# Mutating a nanobody against a Vibrio ostreicida DUF3283 protein

The target is a DUF3283 family protein from Vibrio ostreicida, possibly one domain of it: MSINLSRLAANEKNKIELDKRASFLVWKLREAKTGPDEIEQQAAKINDDGERTLFLESVAKYKRVMGVA

The starting nanobody, numbered sequentially rather than by an antibody scheme, is: QVQLVESGGGLVQAGGSLRLSCAASGRTSSIQVTGWFRQAPGKEREIVGAIHRDLPETYYADSVRGRVTISRDYAQNTVYLQMNSLKPEDTAVYYCAAMDITRLRYSGGLTPSYYWGQGTQVTVSS

Modelled complex:
């Protein structure tokens, strides 16, 4: 199966976007006391398994940075 | 360093509208989130809403949902809080905060870097 160069560029942009979404989500949990269900809800909207894993890894990272359980 | 200046506060009758402005200057390239907070006398500061520089998502607290809109003017480095259908319980000092939420901060705690404005008073009379 050949690698699609347009997909590679989109994948890199998606990684940056997923990290931004994770940071804002964790910030909202900390500052606005939104329920932890939002993490699962946002992850469920990500169809690609690799992207969903990256999103959840970023969430875990920002939880440590911001002191969120 | 980032400086924030709020403006647009004042006295307004219940049911009225106000638009607050938060003008940012300095090294703003590291700021990802700008939030609006308010503090009424004798109460803890509470979030009103927030906007992310690069995401379409905007957050609003339940107490103001449907009555406020946060928007941004990139050319002027200004974030706005449009408040409609104002109620006496909206009376507070309103602050904007600019936050770098992606940097790790080691100082005994894990806290994002916050820059705060001086605040602008909003008073809603019946």
């Amino acid at each position: 199966m050949s690698i699609n160069l347009s997909r590679l560029a989109a994948n890199e942009k998606n990684k940056i976007e997923l990290d931004k979404r994770a940071s804002f989500l964790v910030w909202k949990l900390r500052e606005a006391k939104t329920g932890p269900d939002e993490i699962e809800q946002q992850a469920a909207k990500i169809n690609d398994d690799g992207e969903r894993t990256l999103f959840l890894e970023s969430v875990a990272k920002y939880k440590r940075v911001m002191g969120v359980a | 360093q980032v400086q924030l200046v709020e403006s647009g506060g004042g006295l307004v009758q219940a049911g009225g509208s106000l638009r607050l402005s938060c003008a940012a200057s300095g090294r703003t390239s590291s700021i990802q989130v700008t939030g609006w907070f308010r503090q009424a006398p004798g109460k803890e500061r509470e979030i009103v809403g927030a906007i992310h520089r690069d995401l379409p998502e905007t957050y609003y607290a339940d107490s103001v949902r449907g009555r406020v809109t946060i928007s941004r003017d990139y050319a002027q480095n200004t974030v706005y809080l449009q408040m409609n259908s104002l109620k006496p319980e909206d009376t507070a000092v309103y602050y904007c905060a600019a936050m770098d939420i992606t940097r790790l901060r080691y100082s005994g705690g894990l806290t994002p870097s916050y820059y705060w404005g001086q605040g602008t008073q909003v008073t809603v009379s019946s």

All structures and binding outcomes here are predictions from modelled target–binder complexes, not measurements.

## 1. E57->K + I101->V + L110->S + Y114->V

Bearing these substitutions, the binder is predicted to bind far less strongly. The starting design remains the template, the best so far and the base for the next mutant.

In the template, E57 of CDR2 rests against the target's F24. In CDR3, I101 meets the target's S23, W27 and M66, L110 skims V65 and M66, and Y114 hydrogen-bonds to W27, R30 and E31. The mutant has no reliable placement. Shrinking the CDR3 side chains may be responsible, but the charge reversal could also contribute.

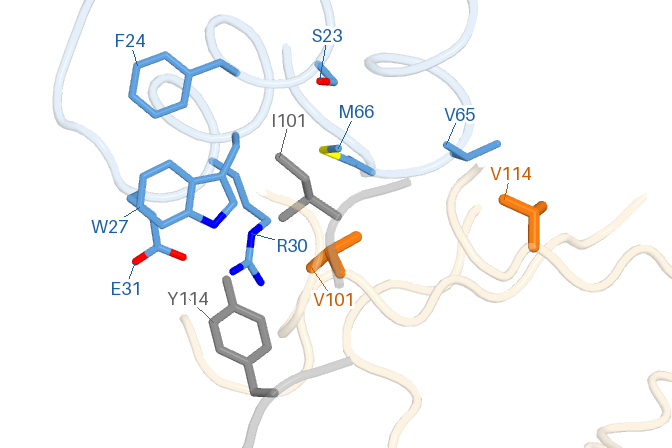
I101->V and Y114->V near the target's W27, R30, E31 and M66, with old side chains gray, new ones orange and target residues blue. Each close-up shows one of several predicted models, with close polar atoms joined by dashes; the text counts only contacts that most of the models share.

## 2. V33->R

The predicted consequence of V33->R for complex formation is a large loss. V33, in CDR1, sits against the target's aromatic F24 and W27, and with arginine there the model finds no convincing complex. A long, charged side chain probably fits poorly against these rings and is costly to strip of water.

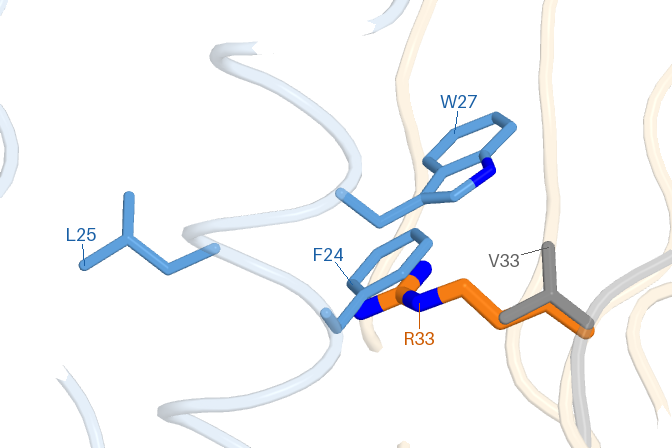
V33->R overlaid on the template's pose, beside the target's F24, L25 and W27.

## 3. V33->I + G109->E

V33->I + G109->E in the binder is predicted to strengthen binding, and this mutant becomes the template.

I33 keeps valine's contacts with the target's F24 and W27 while adding a little nonpolar bulk. Position 109, in CDR3, has no consistent target contact before or after. The binder's framework F37 now reaches the target's W27 and E31, and the binder's P112 replaces L104 against the target's V65. A snugger fit at 33 is a plausible explanation, though neither mutation is tested alone.

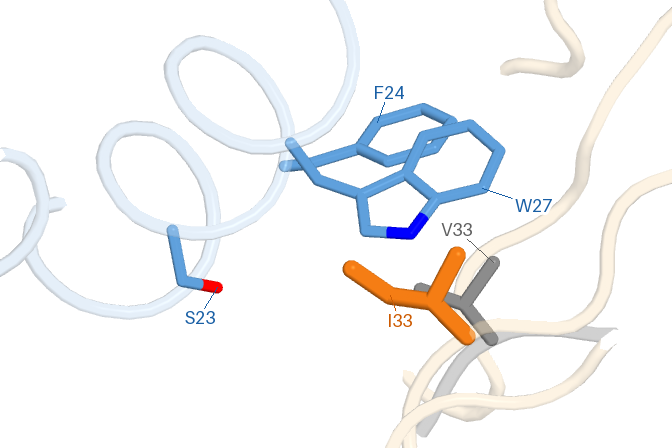
V33->I next to the target's S23, F24 and W27.

## 4. M99->L

For the M99->L variant, the interface is predicted to bind better, so leucine is carried forward. Both side chains at this CDR3 position touch the target's W27 and M66, so the contacts alone don't explain the gain. Leucine is branched and less flexible than methionine, and may fill the same nonpolar space with less freedom to lose.

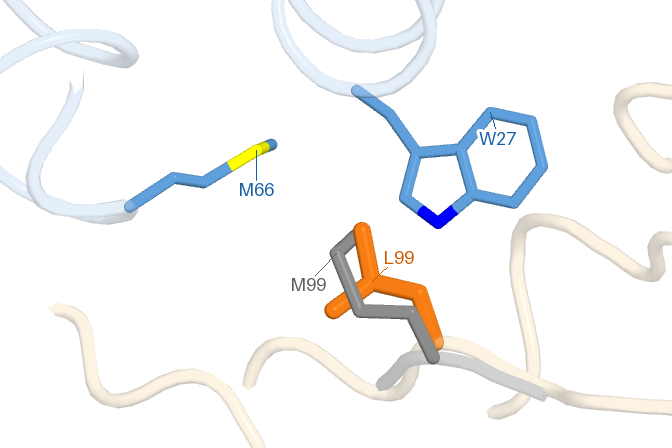
M99->L with the target's W27 and M66.

## 5. L55->M + L99->F

With L55->M + L99->F, the binder is expected to bind much less strongly, and the template stays.

In CDR2, L55 covers the target's E17, K20, R21 and F24, whereas methionine retains only E17 and K20. F99 keeps the target's W27 and M66 and adds R30. Despite some new contacts elsewhere, the framework pulls away: the binder's F37 loses the target's W27 and E31, and I47 loses A32. The larger ring at 99 may push the surfaces apart, or the weaker coverage at 55 may be the problem.

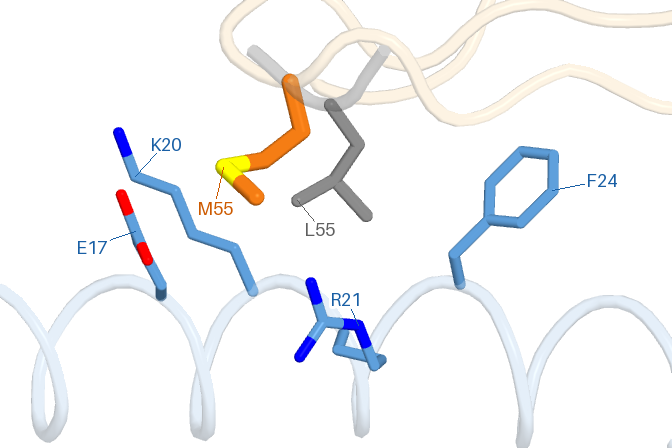
L55->M beside the target's E17, K20, R21 and F24.

## 6. I33->M + I51->S + D54->Y + Y114->N

This combination brings a large predicted loss in complex formation, and the mutant cannot be docked with confidence.

It alters I33 against the target's F24 and W27, and makes I51, a CDR2 residue that grazes the target's F24, polar. It also removes the salt bridge from D54 to the target's K20 and shortens Y114, which in this template leans on the target's R30. The damage can't be assigned to any one mutation.

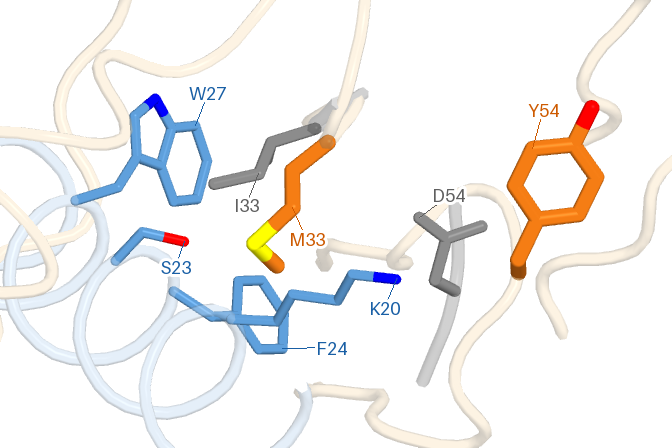
D54->Y and I33->M overlaid on the template's pose, near the target's K20, F24 and W27.

## 7. I101->E

I101->E in the binder sharply weakens predicted binding. In the current template I101 lies against the target's Y62, while glutamate finds no lasting partner. The binder's L99 also loses the target's M66, and L110 loses V65. New contacts, including a hydrogen bond from the binder's Y114 to the target's W27, don't compensate. A charge probably disturbs the way CDR3 settles onto this nonpolar patch.

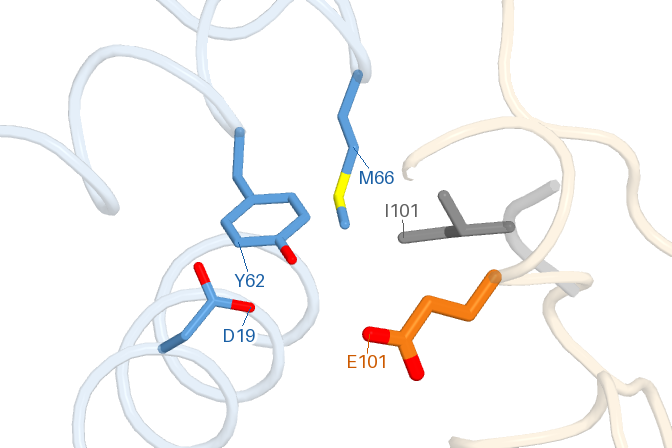
I101->E with the target's D19, Y62 and M66.

## 8. L99->R

For the L99->R variant, the interface is computed to bind far worse. Arginine forms a salt bridge with the target's E31, but sits close to the like-charged R30 and gives up leucine's packing against W27 and M66. The binder's F37 also loses the target's E31. The new ion pair apparently cannot pay for the repulsion and the lost hydrophobic contact.

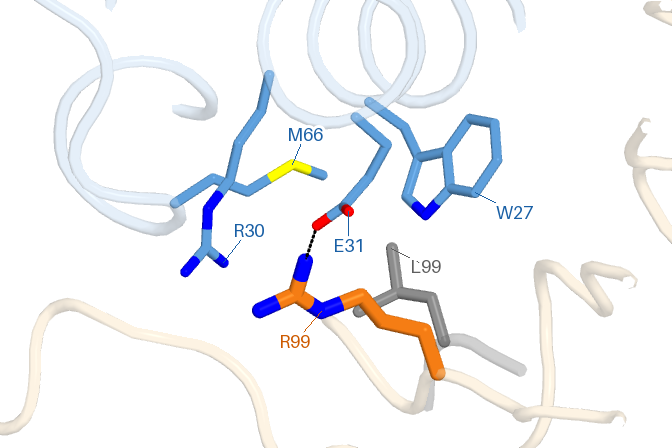
L99->R among the target's W27, R30, E31 and M66.

## 9. E57->D + T58->P + P112->A + Y114->Q

Bearing these four substitutions, the binder is predicted to bind more strongly, and all four pass into the new template.

Y114 only leans on the target's R30, whereas Q114 hydrogen-bonds to W27, R30 and E31, the partners tyrosine had in the starting design. Glutamine's amide can both donate and accept hydrogen bonds, which suits this mixed polar site. The binder's A112 touches the target's V65 more lightly than proline does, position 57 stays marginal, and 58 has no persistent contact. Q114 is the most visible explanation, but its effect isn't isolated.

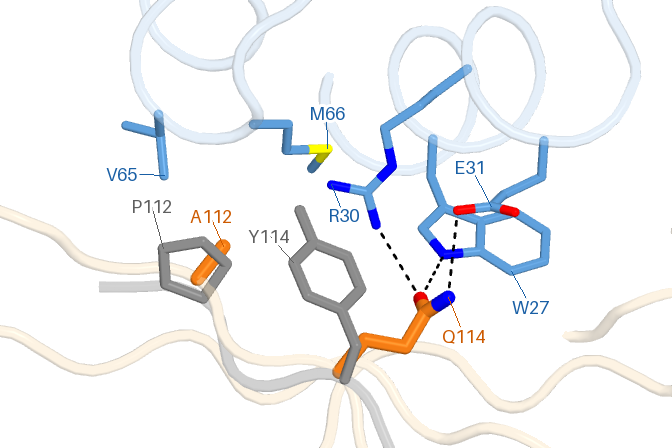
Y114->Q and P112->A near the target's W27, R30, E31, V65 and M66.

## 10. H52->K

The modelled consequence of H52->K is a large loss of binding. H52, in CDR2, fits against the target's K20 and F24, and the lysine mutant yields no dependable pose. Lysine gives up a compact ring and brings a positive charge toward the target's K20, either of which could explain the result.

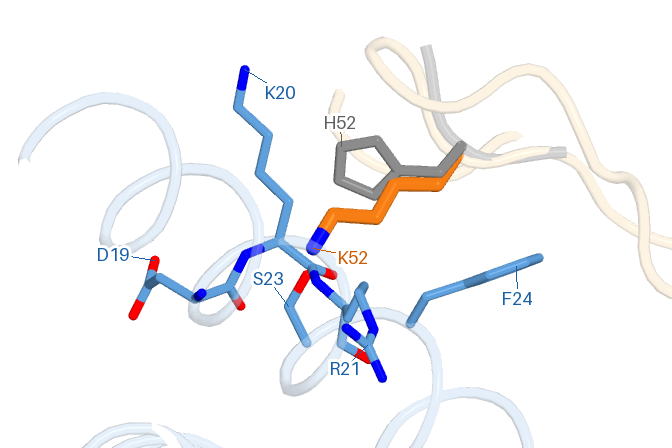
H52->K overlaid on the template's pose, near the target's K20, R21 and F24.

## 11. G35->Y + L55->F + Y59->E + L110->H

These mutations in the binder are predicted to weaken binding greatly, leaving no credible arrangement of the complex.

G35, in CDR1, just brushes the target's W27, so a tyrosine may lack room. L55->F enlarges the residue against the target's K20, R21 and F24. Y59 in CDR2 lies along the target's F24, K28 and A32, and L110 along K61 and V65, and both become more polar. Crowding and lost nonpolar surface are both possible causes.

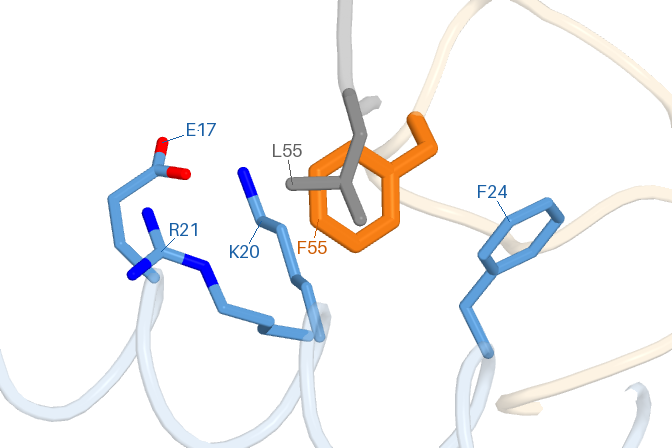
L55->F with the target's E17, K20, R21 and F24.

## 12. I33->Y + G35->D + Y59->L + L99->F

For this variant, the interface is expected to bind far worse, and the model cannot settle on a pose.

The binder's I33, G35 and L99 all border the target's W27, so the mutations put two larger rings and a negative charge around that tryptophan. Y59->L also removes the ring lying along the target's F24, K28 and A32. Overfilling the space around W27 is a reasonable guess, with no single culprit established.

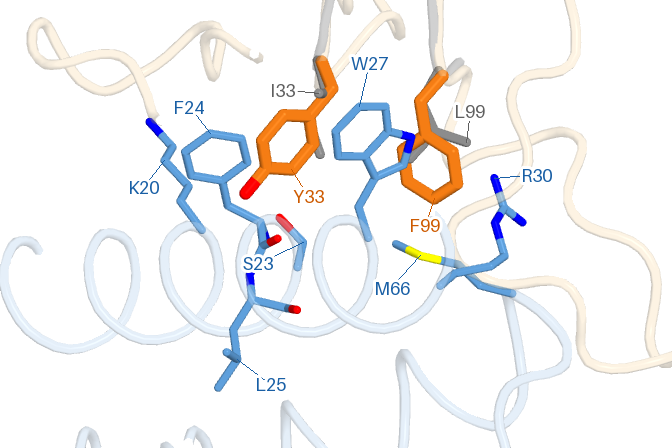
I33->Y and L99->F overlaid on the template's pose, around the target's F24, W27, R30 and M66.

## 13. I33->S

Carrying I33->S, the binder is predicted to bind much less strongly. Serine still touches the target's F24 and W27, but offers them little nonpolar surface. The binder's I47 and A50 both lose the target's W27, although Q114 now presses against it. Together with the arginine result, this suggests that position 33 needs a medium-sized hydrophobic side chain that supports the surrounding packing.

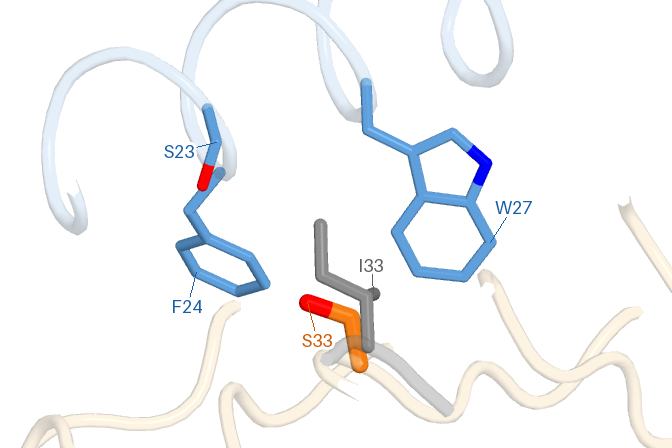
I33->S beside the target's S23, F24 and W27.

## 14. A50->I + L55->W + T111->S + Q114->S

The predicted effect of this set on complex formation is a large loss, and the binder shifts on the target.

In CDR2, A50 touches the target's F24 and W27, but isoleucine keeps only F24. W55 leaves the target's R21 and F24 and lies against I16 and K20. S111 loses threonine's faint contact with the target's V65, and S114 hydrogen-bonds to W27 and E31 but no longer to R30.

In the framework, R45 gains a salt bridge and a backbone hydrogen bond to the target's E31, while I47 trades the target's W27 and A32 for K28. The added bulk in CDR2 may be levering the binder out of place.

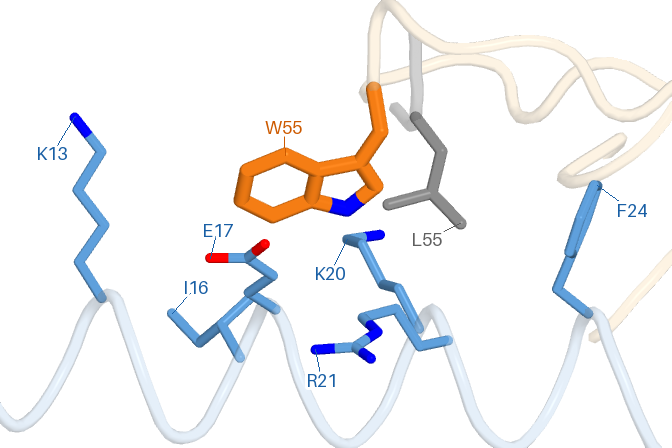
L55->W near the target's I16, K20, R21 and F24.

## 15. L110->I

L110->I in the binder leaves predicted binding about as it is, so the template keeps leucine. Isoleucine holds on to the target's V65 but not K61, and the binder's Y59 slips off the target's F24. Those contacts seem to matter little here, and a similarly sized aliphatic residue does much the same job.

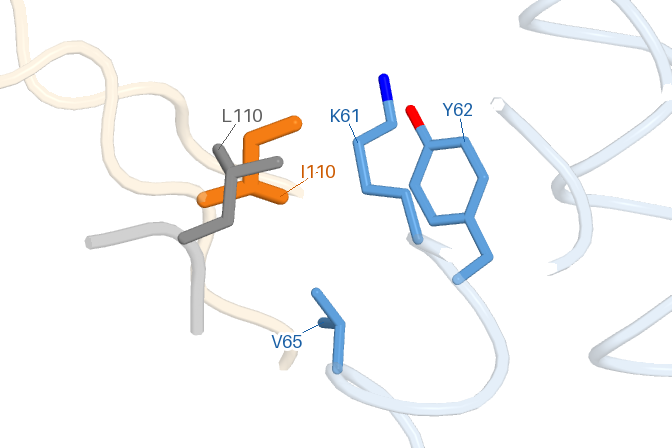
L110->I with the target's K61, Y62 and V65.

## 16. I51->V

For the I51->V variant, the interface is computed to bind essentially no differently, and the template is unchanged. Both residues only graze the target's F24, so removing a methylene group probably takes little from the interface.

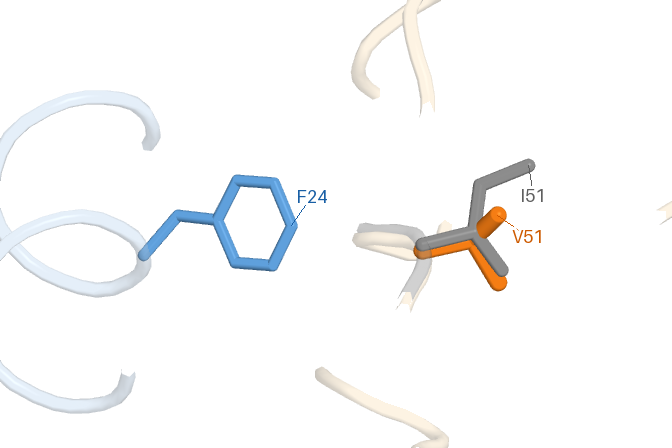
I51->V and the target's F24.

## 17. L55->R + T111->A

Bearing L55->R + T111->A, the binder is predicted to bind far less strongly, with no trustworthy pose. L55 lies against the target's K20, R21 and F24, so arginine would bring a positive charge into an already positive patch. T111 only skims the target's V65. That makes position 55 the likelier cause, although an effect of alanine on the CDR3 loop can't be excluded.

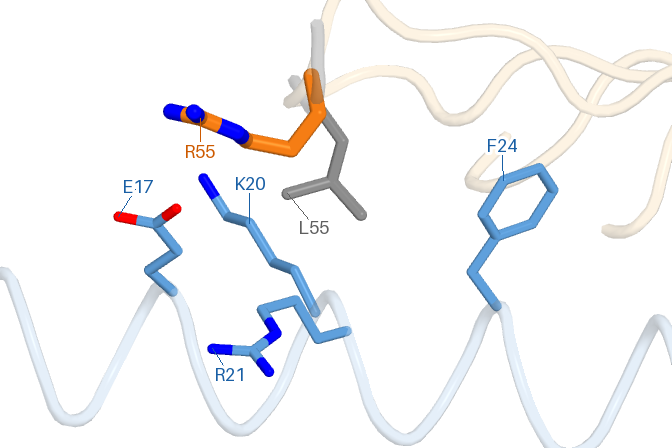
L55->R overlaid on the template's pose, beside the target's E17, K20, R21 and F24.

## 18. D54->G

D54->G makes little predicted difference to complex formation, and the template retains aspartate. Glycine gives up the salt bridge and nearly all contact with the target's K20, while the binder's H52 gains a hydrogen bond to the target's S23. That bond may compensate, or the salt bridge may contribute little to begin with, as is common for ion pairs exposed to water.

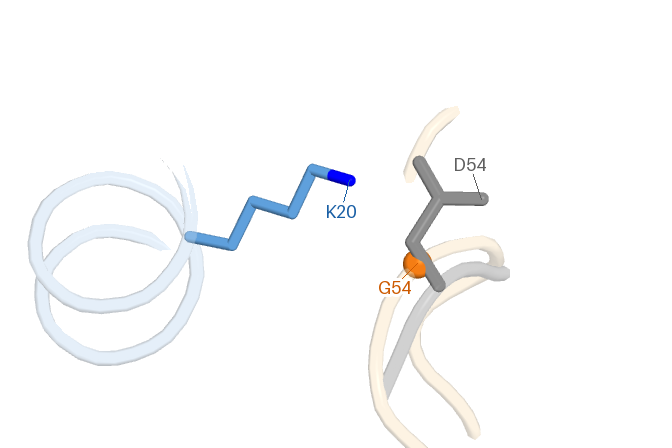
D54->G next to the target's K20.

## 19. I51->V + Y59->K + L110->D + Q114->F

These mutations in the binder are expected to weaken binding severely, and no well-defined complex emerges.

I51->V is tolerated alone, which points to the others. Y59->K puts a positive charge near the target's K28, and L110->D replaces a hydrophobic partner for the target's V65 with an acid. Phenylalanine at 114 cannot make glutamine's side-chain hydrogen bonds at the target's W27, R30 and E31. Their separate contributions are unknown.

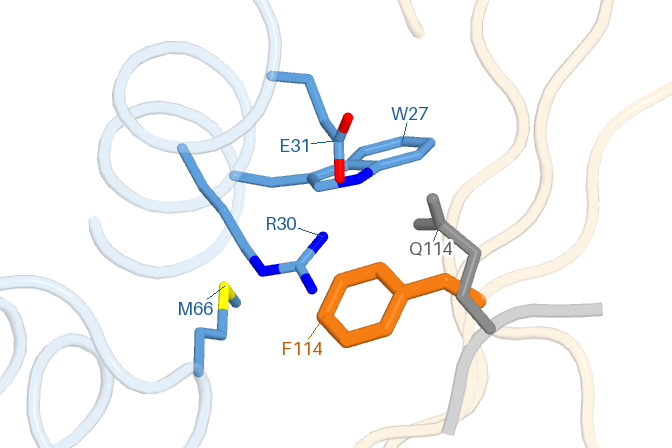
Q114->F with the target's W27, R30, E31 and M66.

## The best design and what the target wants

The best design overall is mutant 9, predicted to bind far better than the start and with a confidently modelled interface. It carries V33->I + E57->D + T58->P + M99->L + G109->E + P112->A + Y114->Q.

Its sequence is: QVQLVESGGGLVQAGGSLRLSCAASGRTSSIQITGWFRQAPGKEREIVGAIHRDLPDPYYADSVRGRVTISRDYAQNTVYLQMNSLKPEDTAVYYCAALDITRLRYSGELTASQYWGQGTQVTVSS

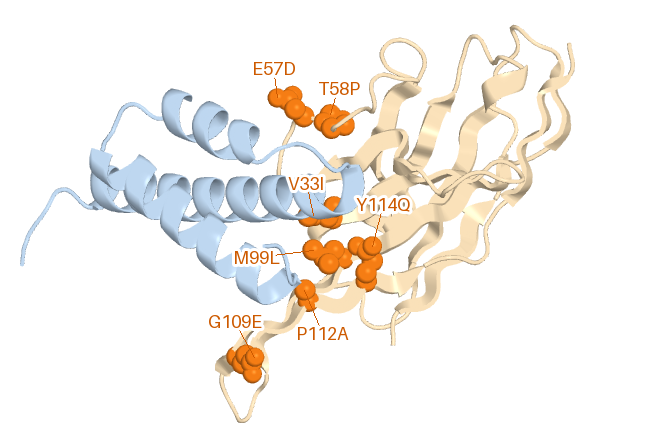
The whole final complex, with the target pale blue, the binder pale orange and the side chains that differ from the start as orange spheres.

The predictions favor a close, nonpolar fit around the target's helical F24 and W27. On the binder, that means a medium-sized aliphatic residue at 33, with isoleucine in the best design, and leucine at 99, the only gain traced to a single mutation. Framework F37 and I47, the small A50 and the aromatic Y59 complete this surface.

Around that core, the predictions favor histidine over lysine at 52 and a hydrophobic isoleucine over glutamate at 101. They also support keeping leucine at 55, against the target's K20, R21 and F24, though its replacements all come with other mutations. Position 110 accepts leucine or isoleucine against the target's V65. At 114, the best design uses glutamine to hydrogen-bond to the target's W27, R30 and E31. There is some freedom at the binder's 51 and 54, where valine and glycine respectively change little.

The clearest things to avoid are arginine at the binder's 33 or 99, serine at 33, lysine at 52 and glutamate at 101. Extra bulk at 35, 50, 55 or 99 also looks unfavorable, on the weaker evidence of combined mutations. On this target, the predictions favor preserving hydrophobic packing over trading it for a salt bridge.